The target was a BMC domain-containing protein from Bacillota.

Target sequence: MTYKGALGLIETIGLSPAAAALDAATKTADVTCIGVEKVIGVGKVVSITINLAGDVSAVQAAVESGVNAANLVGTVVSSRVIPRPHSDVEKLISMFDKSKVEKKDEEKIEESKEKKEVKKSKK

Starting nanobody, numbered sequentially rather than by an antibody scheme: QVQLVESGGGMVQPGGSLRLSCAASGFEFGLAALSWVRRAPGKGPEWVSTIYGFRGPPSYADSVKGRFTISRDNAKNTLYLQMNSLKPEDTALYYCARLYISPSGDLSAHWGQGTQVTVSS

Computed backbone of the complex, before any changes:
Amino acid sequence: MTYKGALGLIETIGLSPAAAALDAATKTADVTCIGVEKVIGVGKVVSITINLAGDVSAVQAAVESGVNAANLVGTVVSSRVIPRPHSDVEKLISMFDKSKVEKKDEEKIEESKEKKEVKKSKK
Amino acid sequence: QVQLVESGGGMVQPGGSLRLSCAASGFEFGLAALSWVRRAPGKGPEWVSTIYGFRGPPSYADSVKGRFTISRDNAKNTLYLQMNSLKPEDTALYYCARLYISPSGDLSAHWGQGTQVTVSS
Repeated sequence: MTYKGALGLIETIGLSPAAAALDAATKTADVTCIGVEKVIGVGKVVSITINLAGDVSAVQAAVESGVNAANLVGTVVSSRVIPRPHSDVEKLISMFDKSKVEKKDEEKIEESKEKKEVKKSKK
Repeated sequence: QVQLVESGGGMVQPGGSLRLSCAASGFEFGLAALSWVRRAPGKGPEWVSTIYGFRGPPSYADSVKGRFTISRDNAKNTLYLQMNSLKPEDTALYYCARLYISPSGDLSAHWGQGTQVTVSS
């Protein structure tokens, strides 16, 4: 089971400061990039948010270093460190559980070919 | 429009191997965190493995360590799960998932529809 204690978010304007933040953050501390999200705000401002995971102290150090590096080449809109009581695995599984009723009915696969379009229904 | 489509499932005898694929589109695949989750008949979902997009080693559930290998091919936007030394208890519907952080700062996921793996004599 994978355990991560905090989530770090760094939002920049444009790709160049985001890349600088990601590089500095991951070189400074033992954090993992979960991904990048592009956000188009009001007035067509495009921001890039990089998402980092790791233990709390590592994420704090990584975000500080990433923000500093990003500010050398562009603009940081915001940054956050969010301590989390649950691992990413626990959260992922909880989200899956919300859909488990729908998946219960997949046992319908027994049917023959000429009858499938008649019996096909979603559950 | 995020899409995740699993394939490669099937029937195999115990001790056999299968390689699952998850074709992805609609998001920045190269930096995304991606996971496999499985659900056996009559049981709840079980996390199998996660691979991250930038640095960091992949992780595995204890039940599959040493037998399964997660990998990704960013050029093809495809996630893989190589499953070796398969056991009847590996029988399940296998889903891939893309992890992301919502605009509100919450961890969220997009899910595929799953591919069936059946291990039986």

All structures and effects on binding were computed, not measured, and are presumably reasonable estimates.

Compared with the starting design, p.Ala33Ser+p.Tyr100Glu was predicted to bind more weakly. Binder Ala33 in CDR1 had rested on target Ile34 and shared a backbone hydrogen bond with it, while binder Tyr100 in CDR3 had grazed target Glu37. The candidate could not be placed reliably, and neither replacement could be blamed individually.

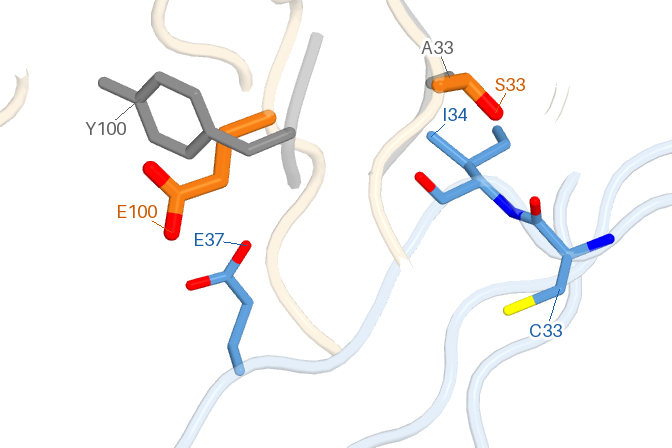
Replacements p.Ala33Ser+p.Tyr100Glu are overlaid on the earlier pose, with old side chains gray, new ones orange, and target Cys33, Ile34 and Glu37 blue. These views use one predicted model apiece and draw its polar contacts as dashes; the discussion ignores those that don't recur across predictions.

Candidate p.Leu31Phe+p.Ala32Ser was flagged for a predicted affinity gain and became the parent. In CDR1, Phe31 kept leucine's backbone hydrogen bond to target Gly35 and contact with Val36, and added packing against target Leu22 and Gly35. Binder Ser32, like alanine, only brushed target Ile34 and Gly35, and the backbone of binder Gly112 gained a hydrogen bond to target Lys100. The ring may have covered the hydrophobic surface better, although its contribution was not isolated.

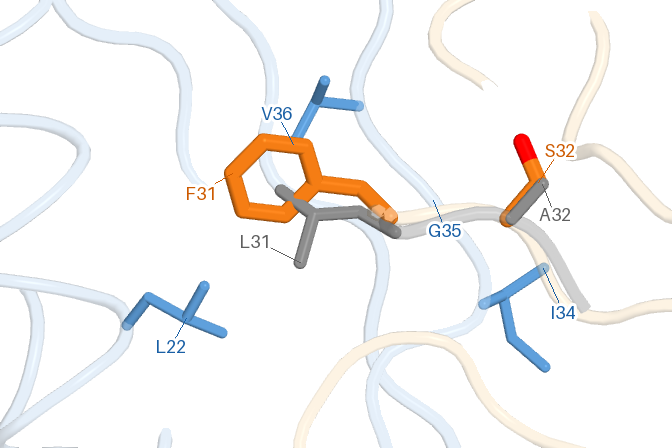
Replacements p.Leu31Phe+p.Ala32Ser are shown with target Leu22, Ile34, Gly35 and Val36.

The expected effect of p.Ser32Ile was much weaker binding than the parent's. Serine's light contact with target Ile34 and Gly35 gave way to an uncertain placement of the whole binder. A bulky, branched side chain may have disturbed the backbone pairing on either side.

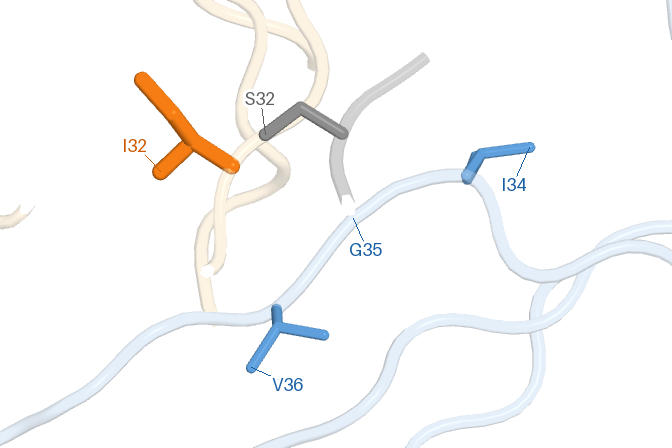
Replacement p.Ser32Ile is shown with target Ile34, Gly35 and Val36.

Against the parent, p.Tyr52Arg+p.Leu107Trp was predicted to bind far more weakly. In CDR2, Arg52 kept tyrosine's contact with target Thr32 but not Ile34. In CDR3, Trp107 retained target Asp88 and Lys91 and also reached Leu7 and Met95. Despite further packing gains elsewhere, binder Phe31 and Ala33 lost their backbone hydrogen bonds, suggesting that extra contact could not compensate for unpairing CDR1 from the target strand.

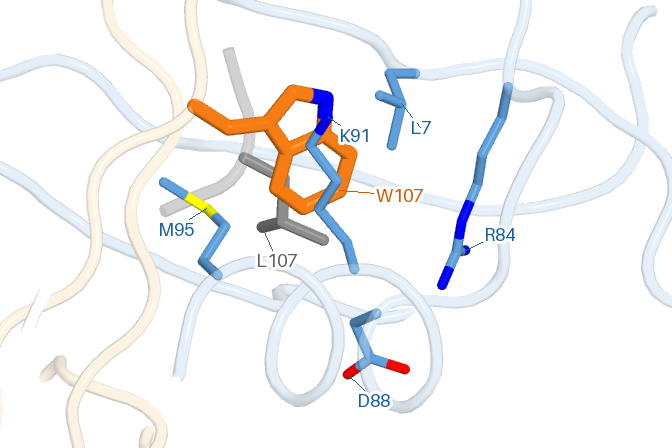
Replacement p.Leu107Trp is shown with target Leu7, Asp88, Lys91 and Met95.

Candidate p.Glu28Ile registered as roughly neutral for predicted affinity, and the parent was retained. Both side chains lay against target Val36, so greater hydrophobicity at this CDR1 position apparently offered little.

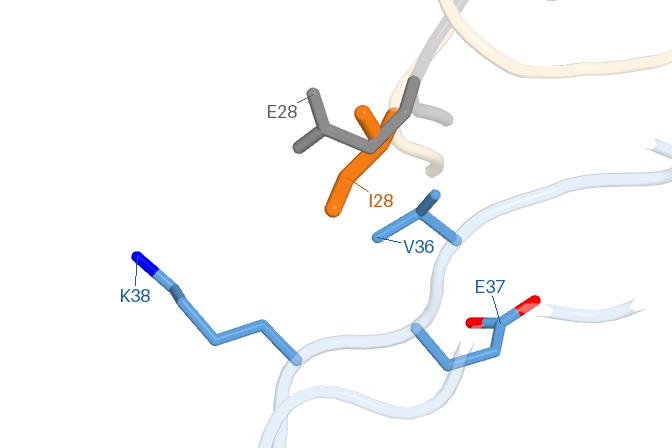
Replacement p.Glu28Ile is shown with target Val36, Glu37 and Lys38.

The modelled effect of p.Arg98Ala was a large loss of binding. Arg98 in CDR3 had formed a salt bridge with target Glu37, which alanine could not supply. No dependable binding mode emerged, consistent with this charge pair anchoring the loop.

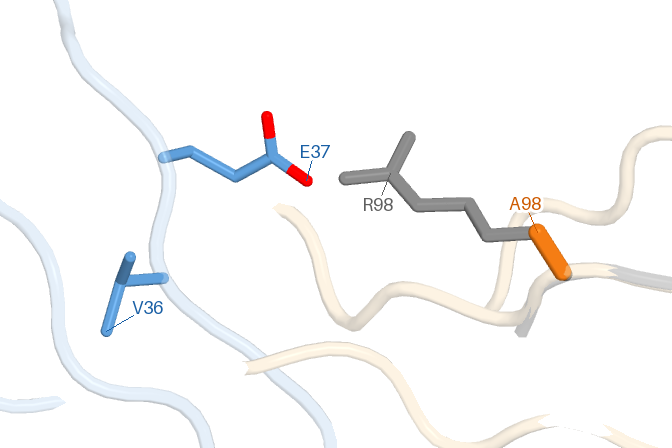
Replacement p.Arg98Ala is overlaid on the earlier pose beside target Val36 and Glu37.

Relative to the parent, p.Phe31Thr+p.Arg55Leu had much weaker predicted binding. Arg55 in CDR2 had made a salt bridge with target Asp23 and a hydrogen bond with Thr26, despite lying against the like-charged Lys27. Leucine could form neither bond, and threonine removed the binder's ring from target Leu22 and Val36. Either change might explain why the candidate lacked a reliable placement.

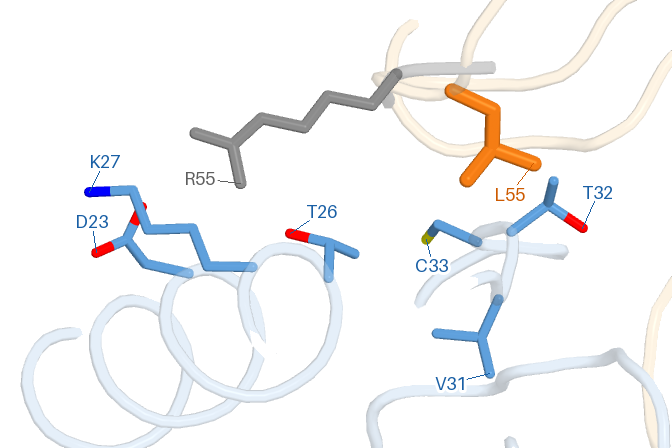
Replacement p.Arg55Leu is overlaid on the earlier pose beside target Asp23, Thr26 and Lys27.

Candidate p.Leu107Tyr+p.Ala109Ile was flagged for a large predicted affinity loss. In CDR3, Tyr107 kept target Asp88 but exchanged Lys91 for Val89 and Leu92, while binder Ile109 pressed on target Leu92, which alanine had only skimmed. The binder shifted, gaining other contacts but losing the backbone hydrogen bonds of its Phe31 and Ala33. Added bulk against the target helix may have displaced it.

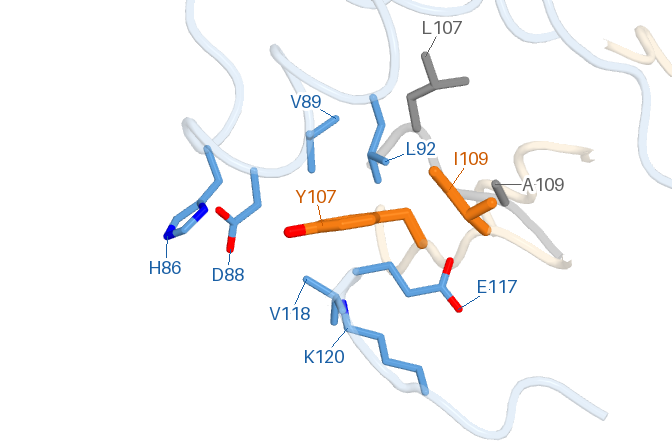
Replacements p.Leu107Tyr+p.Ala109Ile are shown near target Asp88, Val89 and Leu92, with the old binder overlaid on the new pose.

The expected effect of p.Gly105Asp was stronger binding, and this candidate became the parent. The CDR3 glycine had scarcely reached target Leu7 and Ile82, whereas aspartate packed against Ile82 and formed a salt bridge with target Arg80. Binder Gly53 also gained a backbone hydrogen bond with target Cys33, and binder Arg55 settled against target Thr26. Pairing opposite charges plausibly secured this part of CDR3.

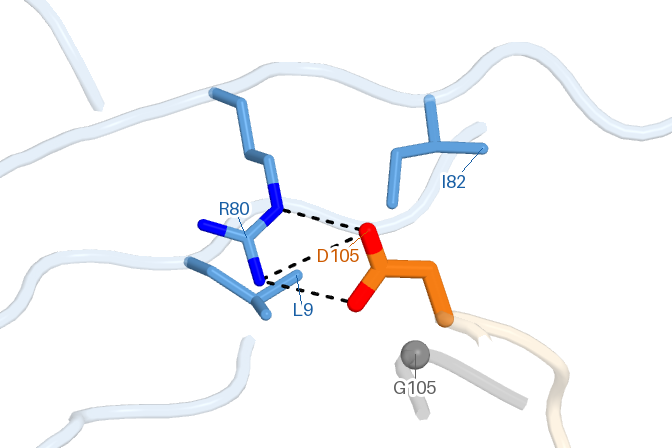
Replacement p.Gly105Asp is shown with target Leu9, Arg80 and Ile82.

Compared with the new parent, p.Ala33Met+p.Phe54Val was predicted to bind much more weakly. Binder Met33 preserved alanine's interactions with target Ile34 and reached Asp88. In CDR2, Val54 kept target Leu22 but traded Asp23 and Thr26 for Cys33, while binder Tyr52 and Ser59 gained contacts with the target's N-terminus. Lost aromatic coverage of the target helix or crowding by methionine could have been responsible.

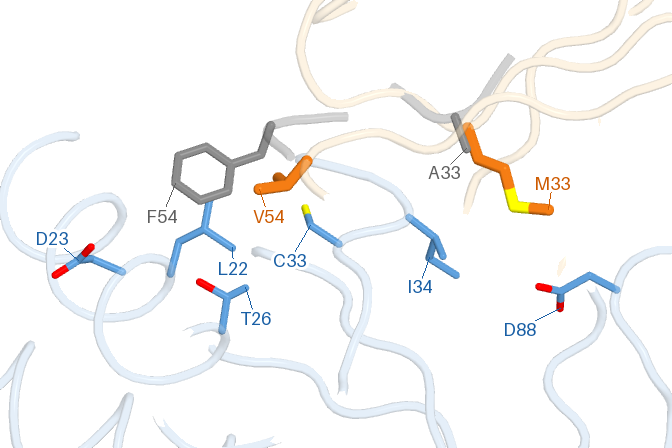
Replacements p.Ala33Met+p.Phe54Val are shown with target Leu22, Asp23, Thr26, Cys33, Ile34 and Asp88.

Candidate p.Ser108Leu was marked by a large drop in computed affinity. The CDR3 serine had just grazed target Met95, whereas leucine met target Ser121 in a shifted complex. CDR3 found new contacts, but binder Arg39 left target Phe96, binder Gly53 lost its backbone hydrogen bond, and binder Arg55 no longer packed against target Thr26. The contacts did not reveal what caused the shift.

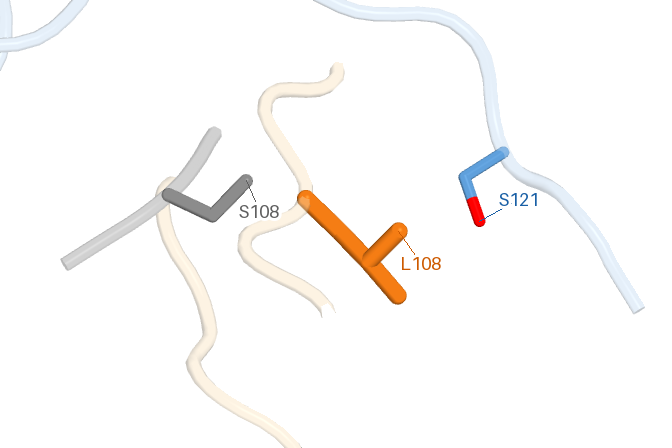
Replacement p.Ser108Leu is shown near target Ser121, with the old binder overlaid on the new pose.

The predicted effect of p.Tyr100Ala was far weaker binding. Binder Tyr100 had made only glancing contact with target Ile34 in this parent, yet the candidate had no credible bound arrangement. Direct contacts did not explain this; the ring may have supported the shape of CDR3.

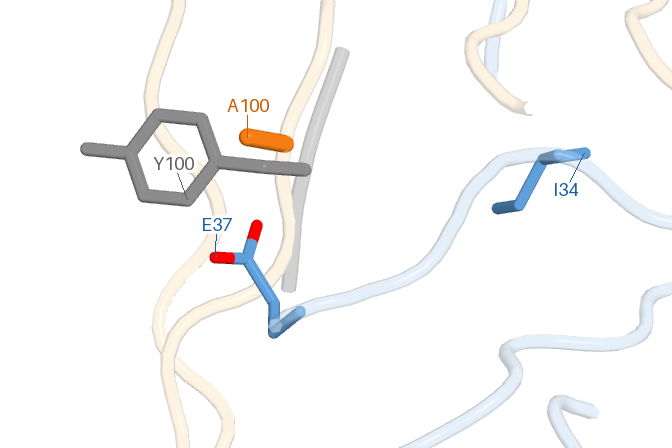
Replacement p.Tyr100Ala is shown with target Ile34 and Glu37.

Against the parent, p.Ile101Asn gave much weaker modelled binding. Ile101 in CDR3 had sat on target strand residues Leu7, Leu9 and Asn51, and with asparagine the binder's position became uncertain. A polar amide probably suited this largely hydrophobic patch poorly.

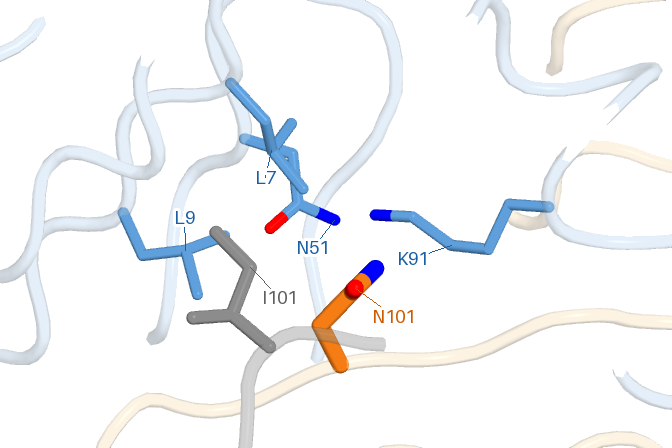
Replacement p.Ile101Asn is shown with target Leu7, Leu9 and Asn51.

Candidate p.Ile101Val was flagged for a predicted affinity gain and became the parent. Valine kept the contacts with target Leu7, Leu9 and Asn51, and binder Glu28 gained packing against target Lys38. The smaller, still hydrophobic side chain may have fitted more easily, although the unchanged local contacts left the reason open.

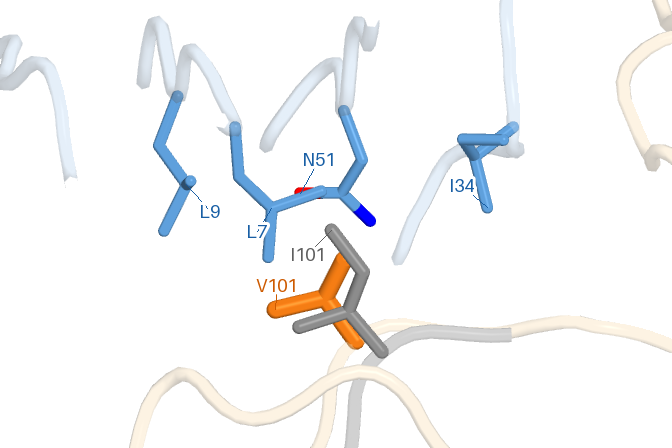
Replacement p.Ile101Val is shown with target Leu7, Leu9 and Asn51.

The expected effect of p.Val101Trp+p.Asp106Tyr was much weaker binding. Binder Trp101 kept target Leu7 but exchanged Leu9 and Asn51 for Ile34 and Asp88, hydrogen-bonding to the latter. Binder Asp106 had only brushed target Leu7, whereas tyrosine lay against target Arg84 and Pro85 and hydrogen-bonded to the His86 backbone. CDR1 lost packing and the Phe31 backbone hydrogen bond, suggesting that the enlarged CDR3 was accommodated at its expense.

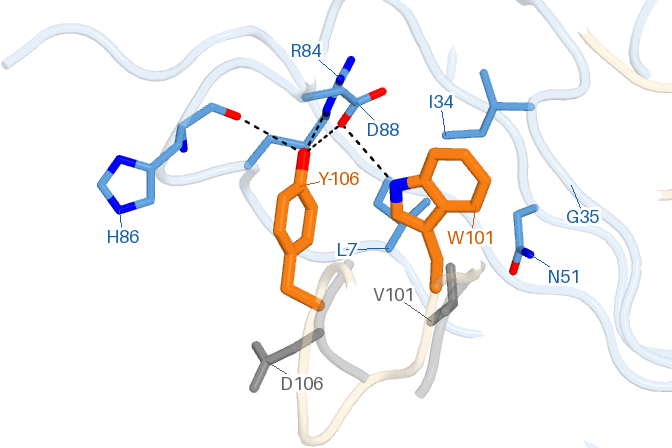
Replacements p.Val101Trp+p.Asp106Tyr are shown with target Leu7, Ile34, Arg84, His86 and Asp88.

Relative to the parent, p.Gly53Lys was predicted to bind far more weakly. The CDR2 lysine lost glycine's backbone hydrogen bond with target Cys33 and hardly contacted that residue. Binder Phe54 lost its contact with target Asp23, and binder Arg55 lost its bonds to target Asp23 and Thr26. Glycine's small size or backbone flexibility probably let the loop seat closely.

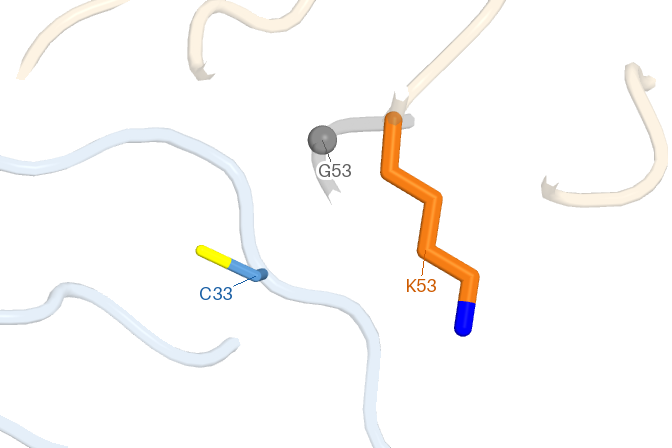
Replacement p.Gly53Lys is shown with target Cys33.

The best design carried p.Leu31Phe+p.Ala32Ser+p.Ile101Val+p.Gly105Asp. It was predicted to bind much more strongly than the starting nanobody, with moderate confidence in the modelled interface.

Final sequence: QVQLVESGGGMVQPGGSLRLSCAASGFEFGFSALSWVRRAPGKGPEWVSTIYGFRGPPSYADSVKGRFTISRDNAKNTLYLQMNSLKPEDTALYYCARLYVSPSDDLSAHWGQGTQVTVSS

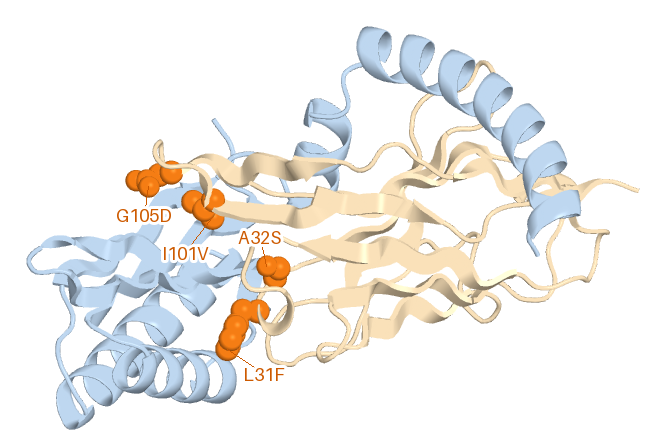
The final complex is shown with the target pale blue, the binder pale orange, and side chains differing from the start as orange spheres.

Overall, the predictions favored a binder whose backbone paired with target Cys33, Ile34 and Gly35, through its own Gly53, Ala33 and Phe31 respectively. The preferred design had a small residue at position 32 and aromatic rings at 31 and 54 against target Leu22, although those rings were only tested in combined replacements. In CDR3, the predictions favored compact, hydrophobic Val101 on target Leu7 and Leu9, retention of binder Tyr100, and salt bridges from binder Arg98 and Asp105 to target Glu37 and Arg80. Binder Arg55 and Glu28 also paired with target Asp23 and Lys38, though Glu28 had appeared replaceable in an earlier parent. Binder Leu99 and framework residues Val37, Arg39, Pro45, Trp47, Tyr95 and Trp111 covered the hydrophobic patch of target Val89, Leu92, Ile93 and Phe96, but were never varied.

The predictions disfavored isoleucine at binder position 32, lysine at 53, asparagine at 101 and leucine at 108, along with combinations that added bulk at 33, 101, 106, 107 or 109. Every candidate that gained contacts while breaking the backbone pairing was predicted to bind much more weakly.